Designing a minibinder against a Flavobacteriaceae ACB domain protein

A phenylalanine on one of the target's helices is the landmark of this site, with side chains from both long helices of the starting binder and a loop gathered around it. The target is an ACB domain-containing protein from Flavobacteriaceae, and the binder has 84 residues. All structures and binding outcomes here come from computer prediction, not experiment.

Target sequence: MTDLDKRFNKAFEIASAMTDVLPPDIMLRFYAFYTIGKSETNIHIPSGESPVRNGFKLNALFQYNHLSTDEAKEKYIEIVEKYTNQKID

Starting binder: QEFNLSEKEYEELVEEMKKLVREMLKLAKKMQKKEKKGEDTREIEKKLHKISKKMKKFQEILSKNPGDWSELGLSMTYPALFFN

Predicted complex (target, then binder):
Amino acid sequence: MTDLDKRFNKAFEIASAMTDVLPPDIMLRFYAFYTIGKSETNIHIPSGESPVRNGFKLNALFQYNHLSTDEAKEKYIEIVEKYTNQKID
Amino acid sequence: QEFNLSEKEYEELVEEMKKLVREMLKLAKKMQKKEKKGEDTREIEKKLHKISKKMKKFQEILSKNPGDWSELGLSMTYPALFFN
């Protein structure tokens, strides 16, 4: 497990425990960076309970589909650090 | 400074975005089927690109007008709750 992977996993733990209420556009970035960073390749069609939200999630994945997995992990760490005022590692 | 939409503007934007989202999901499912068959997806990709540009403009409006977007399934929330 790389140092990047450890920081990414830590960022997810931090984000999962957040009690800050954030705007939808920020939440879509949290979603996209995590989903791409977790995945090796393909765009997933979201299957949550809200069809409209699933469409916005899918669009966020399209917006960032140029990112490599490692780039998405880095951006996820950065956005978690920004919105929690923490440094990871 | 915060920017607020009129009630009429809000209702019109919400309905427009719902239509775009439904079309995007429909096209994405069609693209997925074509990819499994090895068929050409370029035409669907062009349509998805146009929809995505419109949705990006809407996301910019969300940034400038933080408020109740719950009719779109989008609201201020904790990160953990948004993934469902």

That phenylalanine is F56. Residue names like this refer to the target unless marked as the binder's, while "position" always refers to the binder. Each variant is built on the running best and compared with it.

Variant 1. K to F at position 18 and S to M at position 75 replace residues that graze V52 and P24, respectively. Once they are introduced, the predicted interaction is essentially unaltered. The new ring packs on V52 and the methionine brushes V21, but the extra hydrophobic contact brings no net gain.

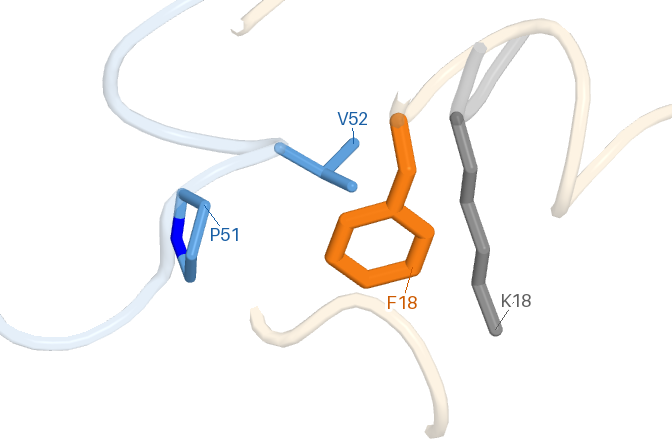
K to F at position 18 beside P51 and V52, with the old side chain gray, the new one orange and target residues blue. Each close-up shows one of several predicted models, with close polar atoms joined by dashes; the text counts only contacts that most of the models share.

Variant 2. M to R at position 24 comes with S to E at position 75. The methionine lies against L58, N59 and F62, while the serine skims P24. The pair renders the binder far less potent in the prediction, and no reliable pose emerges. Pushing a charge into a largely hydrophobic patch is the likely problem, though the glutamate may contribute.

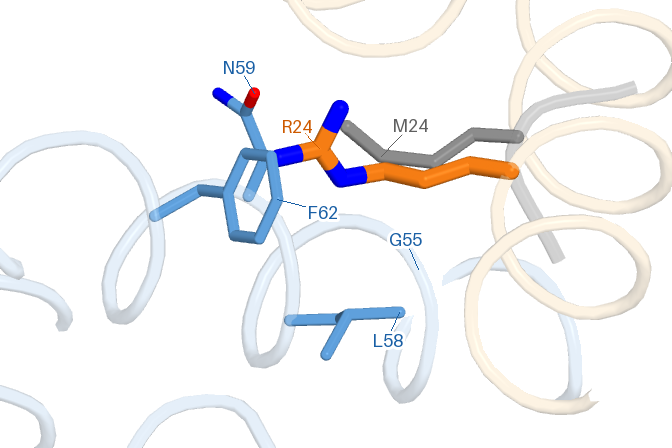
M to R at position 24, with G55, L58, N59 and F62.

Variant 3. K to E at position 18, which grazes V52, joins L to I at position 74, which contacts P24, R53 and F56. The computed verdict is inconsequential. Both new residues merely brush V52, so the leucine's contacts appear dispensable here, perhaps offset by new packing of binder L62 on F56.

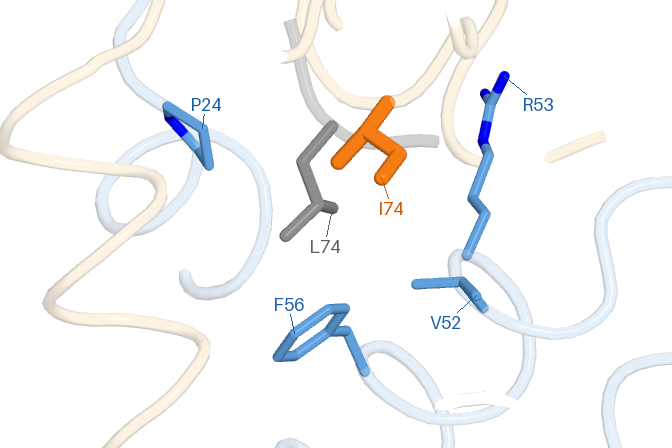
L to I at position 74, with P24, V52, R53 and F56.

Variant 4. M to Y at position 17 alters a contact with F56, and F to M at position 83 replaces a ring resting on Y31 and Y34. With these substitutions, the modelled interaction weakens, and the pose is too uncertain to read. The tyrosine could crowd F56, or the lost ring could matter.

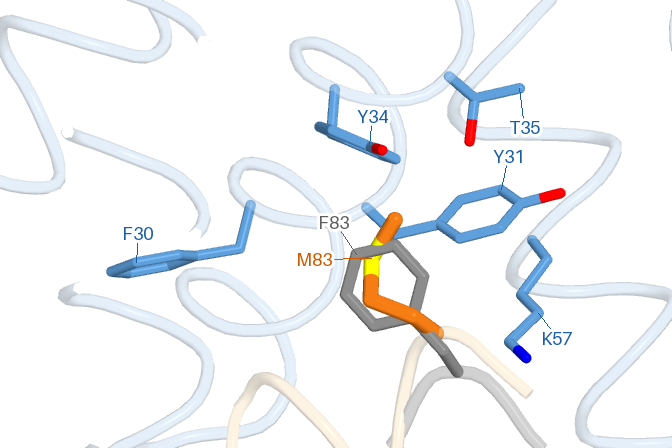
F to M at position 83, with F30, Y31, Y34, T35 and K57.

Variant 5. Q to L at position 59 removes a hydrogen bond to N59. F to M at position 82 replaces a ring touching M27, L28, Y31, R53 and K57. The binder is predicted to be more potent, and this becomes the running best. The leucine packs on P24, D25, L28 and F56, while the methionine lies against Y31 and Y34. Broader nonpolar packing plausibly outweighs the hydrogen bond, but neither substitution can be credited alone.

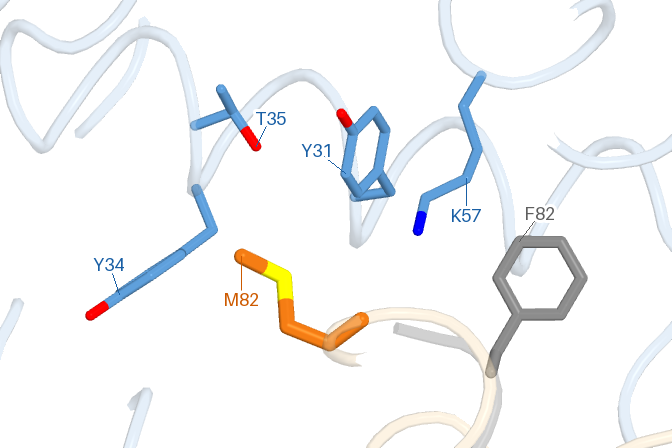
F to M at position 82, with Y31, Y34, T35 and K57, the old binder laid onto the new pose.

Variant 6. L to Y at position 74 and L to N at position 81 replace leucines that contact P24, L28 and F56, and M27, R53 and K57, respectively. The predicted verdict is detrimental. The tyrosine finds no stable partner, and the asparagine offers only a backbone hydrogen bond to R53. Losing both hydrophobic contacts together may be the cost.

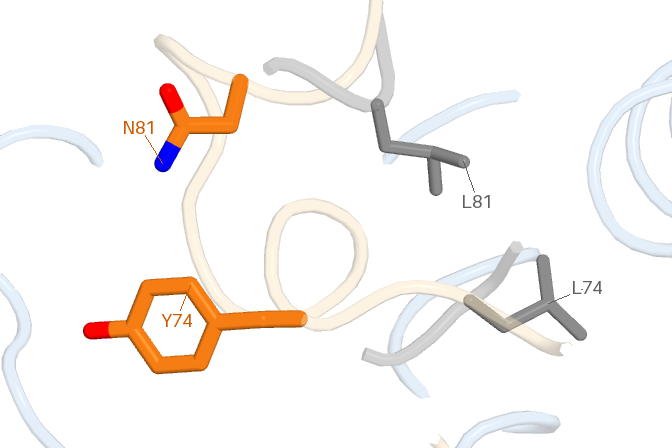
L to Y at position 74 and L to N at position 81, the old binder laid onto the new pose, with no target residue near enough to draw.

Variant 7. H to W at position 49, which skims F62, accompanies L to E at position 81, which packs on M27, R53 and K57. Once both are in, the computed interaction stays about the same. The tryptophan packs on F62, while the glutamate only grazes R53. New contacts from binder P79 to M18, M27 and F30 may also compensate for the leucine.

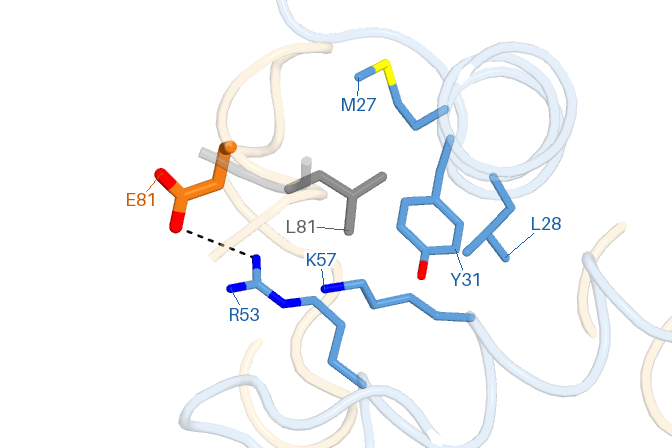
L to E at position 81, with M27, L28, Y31, R53 and K57.

Variant 8. M to N at position 55 and L to W at position 72 change residues that both touch F56, along with N59 and V52, respectively. The binder is expected to be about equally potent. The asparagine hydrogen bonds to N59 as binder S52 stops doing so, and the tryptophan covers P24 and F56, so contacts seem mostly to be traded.

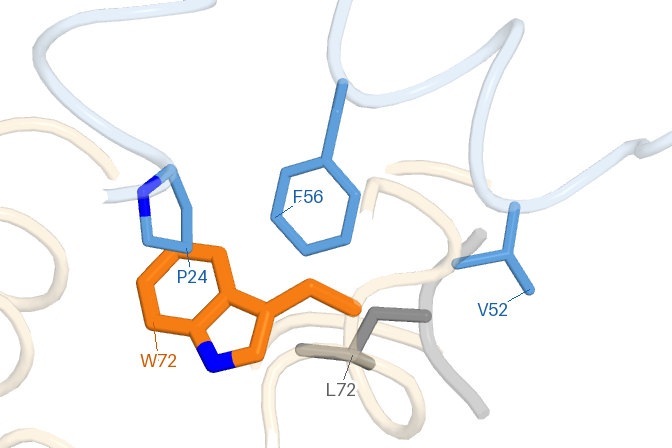
L to W at position 72, with P24, V52 and F56.

Variant 9. W to I at position 69 replaces a ring on P23 and P24, and N to E at position 84 changes a residue whose backbone bonds to R53. The modelled effect is negligible. The isoleucine keeps P24. The glutamate forms a salt bridge with R53 but sits near the like-charged E49, which may cancel the benefit.

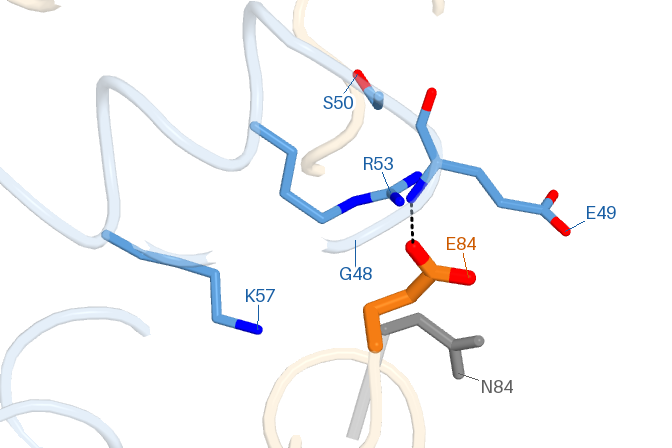
N to E at position 84, with G48, E49, S50, R53 and K57.

Variant 10. V to I at position 21, which rests on V52, G55 and F56, is paired with Q to Y at position 32, which grazes I43 and I45. The predicted interaction persists much as before. The isoleucine keeps the same partners and the tyrosine finds no lasting one, so the added bulk apparently achieves little.

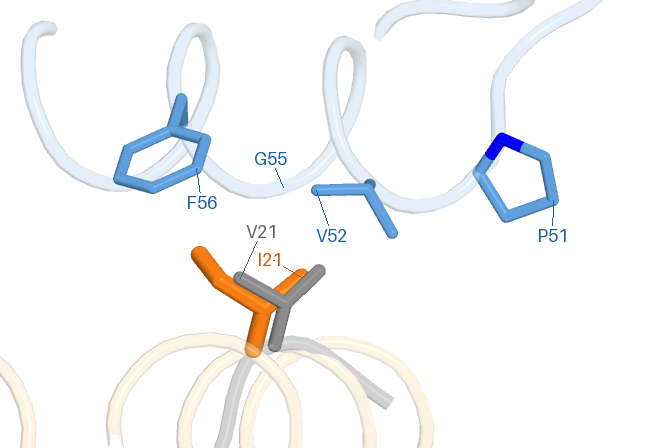
V to I at position 21, with P51, V52, G55 and F56.

Variant 11. M to L at position 17, against F56, comes with Q to K at position 32, at the fringe of I43 and I45. The pair makes the binder more potent in the model and is carried forward. The leucine retains F56, and the lysine hydrogen bonds to the backbone of I43. Loops often leave carbonyls available to such a donor, though the leucine's fit could also help.

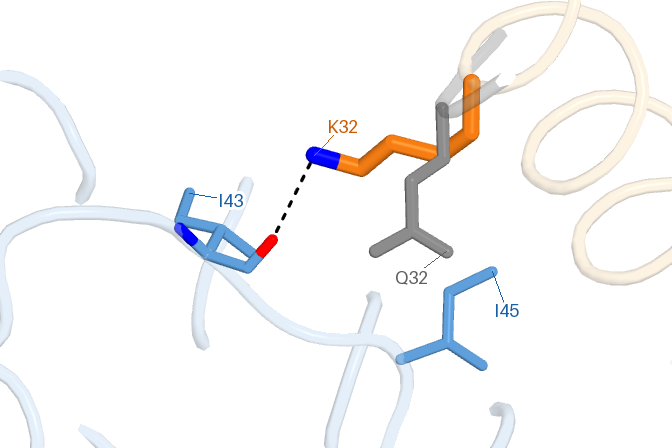
Q to K at position 32, with I43 and I45.

Variant 12. L to F at position 17 and L to S at position 25 replace leucines lying on F56 and G55, respectively. The computed verdict is strongly detrimental. The phenylalanine touches V52 and F56, but binder V21 loses F56 and the serine hardly reaches L58. Crowding at one position and a gap at the other are both plausible.

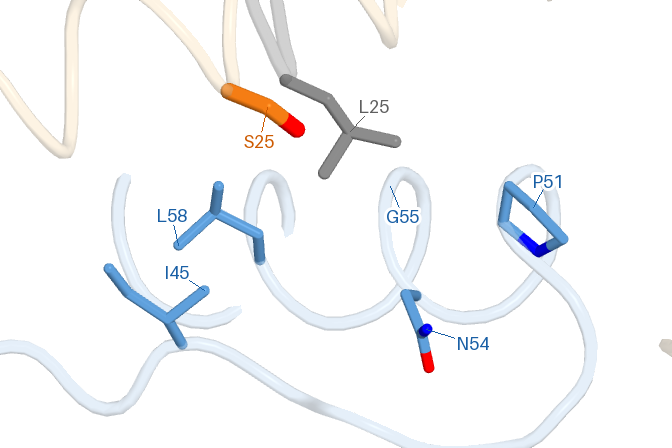
L to S at position 25, with I45, P51, N54, G55 and L58.

Variant 13. E to D at position 60 shortens a residue that skims D25. Y to R at position 78 replaces a ring that packs on A15, M27, F30 and Y76 and hydrogen bonds to Y76. With both introduced, predicted binding weakens. The aspartate has no steady partner and the arginine packs only on T19, so vacating the tyrosine's pocket is the likelier cause.

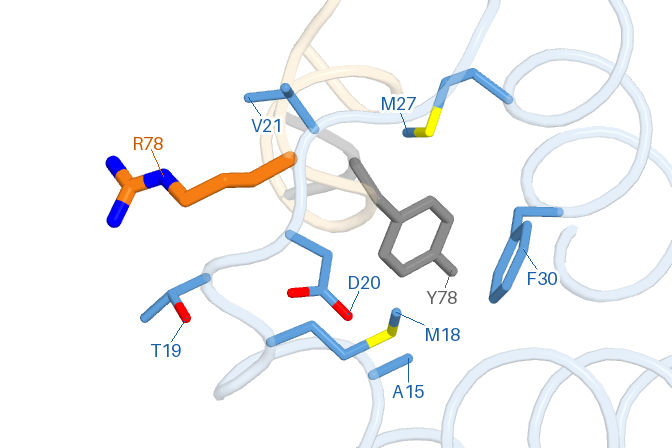
Y to R at position 78, with A15, M18, T19, D20, V21, M27 and F30.

Variant 14. L to M at position 25, on G55, joins L to K at position 59, on D25 and F56. The binder is expected to be less potent. The methionine shifts to N54 and L58, while the lysine keeps the leucine's partners and hydrogen bonds to Q63. Binder V21 loses V52 and F56, suggesting disturbed packing, and a charge beside F56 may also be costly.

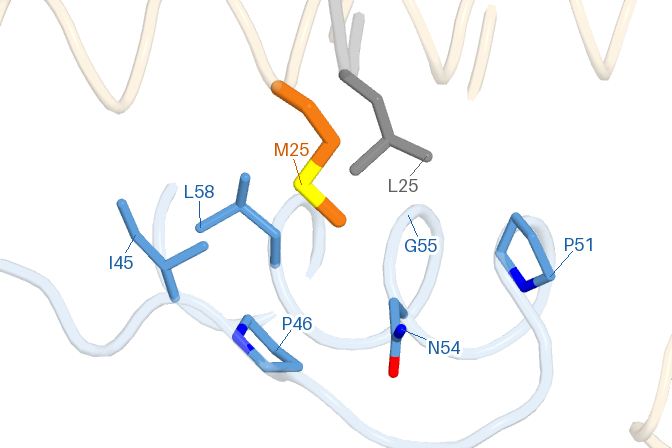
L to M at position 25, with I45, P46, P51, N54, G55 and L58.

Variant 15. K to N at position 56, which touches Q63, accompanies L to F at position 81, which packs on M27, L28 and R53. The predicted verdict is beneficial, giving a new running best. The asparagine hydrogen bonds to N59. The phenylalanine keeps the leucine's contacts and adds packing on K57, probably filling this space better. Either could supply the gain.

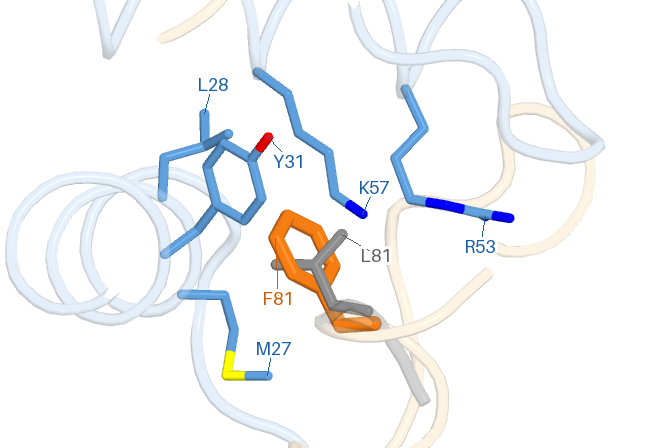
L to F at position 81, with M27, L28, Y31, R53 and K57.

Variant 16. P to V at position 66, which has no regular target contact, comes with G to W at position 73, whose backbone bonds to R53. Once they are introduced, the modelled interaction weakens. The valine stays unengaged, and the tryptophan packs on P24 and F56, but the R53 bond disappears. Proline and glycine have unusual backbone preferences, so replacing them may distort this loop.

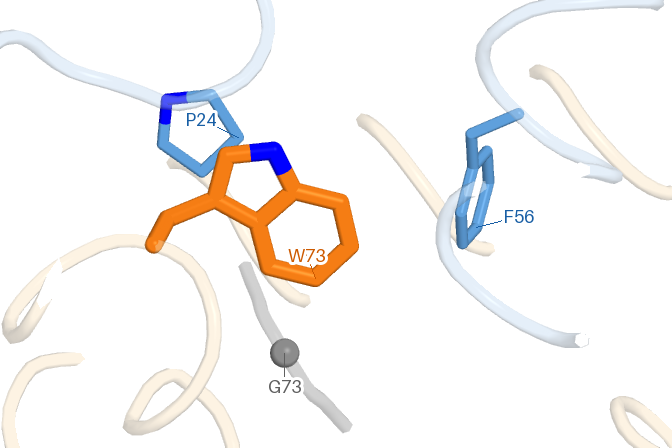
G to W at position 73, with P24 and F56, the old binder laid onto the new pose.

Variant 17. V to G at position 21 removes a side chain from P51, V52 and G55, and M to L at position 55 changes a contact with G55 and F56. The binder is predicted to be more potent, and both are kept. The glycine only grazes P51 and G55, and the leucine packs on F56 and N59. Binder K18 gains P51, and binder L25 and A28 gain L58, so losing the valine may let the helix settle differently.

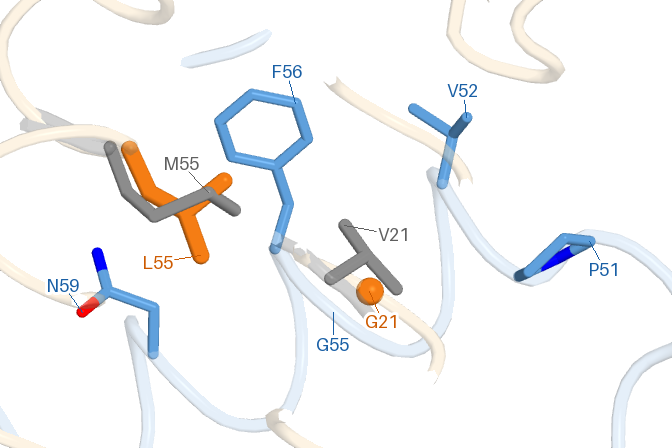
M to L at position 55 and V to G at position 21, with P51, V52, G55, F56 and N59.

The overall best combines variants 5, 11, 15 and 17. It is predicted to bind far better than the start, with a confidently modelled interface.

Final binder: QEFNLSEKEYEELVEELKKLGREMLKLAKKMKKKEKKGEDTREIEKKLHKISKKLNKFLEILSKNPGDWSELGLSMTYPAFMFN

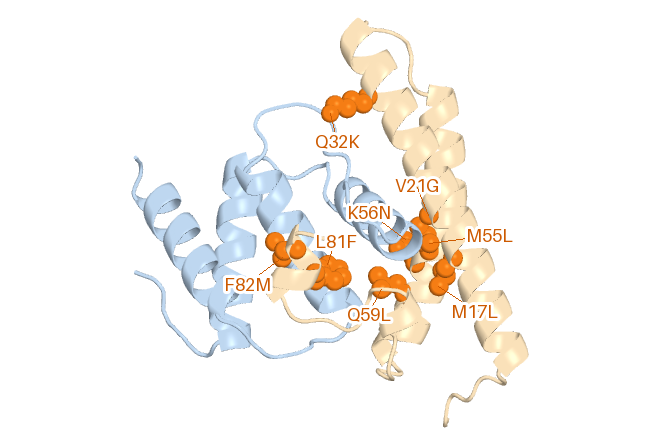
The final complex, with the target pale blue, the binder pale orange and the changed side chains as orange spheres.

Substitutions came in pairs, so preferences at single positions are inferences. The predictions favor surrounding F56 with aliphatic side chains, notably leucines at positions 17, 55 and 59. They also favor methionine at 24 and leucine at 25 against L58, with little bulk needed at 21. The binder's short third helix carries another patch: tyrosine at 78 by F30 and Y76, phenylalanine at 81 by M27 and K57, and methionine at 82 by Y31 and Y34.

Polar groups suit particular partners: serine at 52 and asparagine at 56 for N59, serine at 63 for D25, and lysine at 32 for the I43 backbone. The predictions argue against aromatics at 17, charges at 24, 59 or 78, shrinking 25, and replacing the loop's proline 66 and glycine 73 together. An added contact or salt bridge does not by itself guarantee better predicted binding.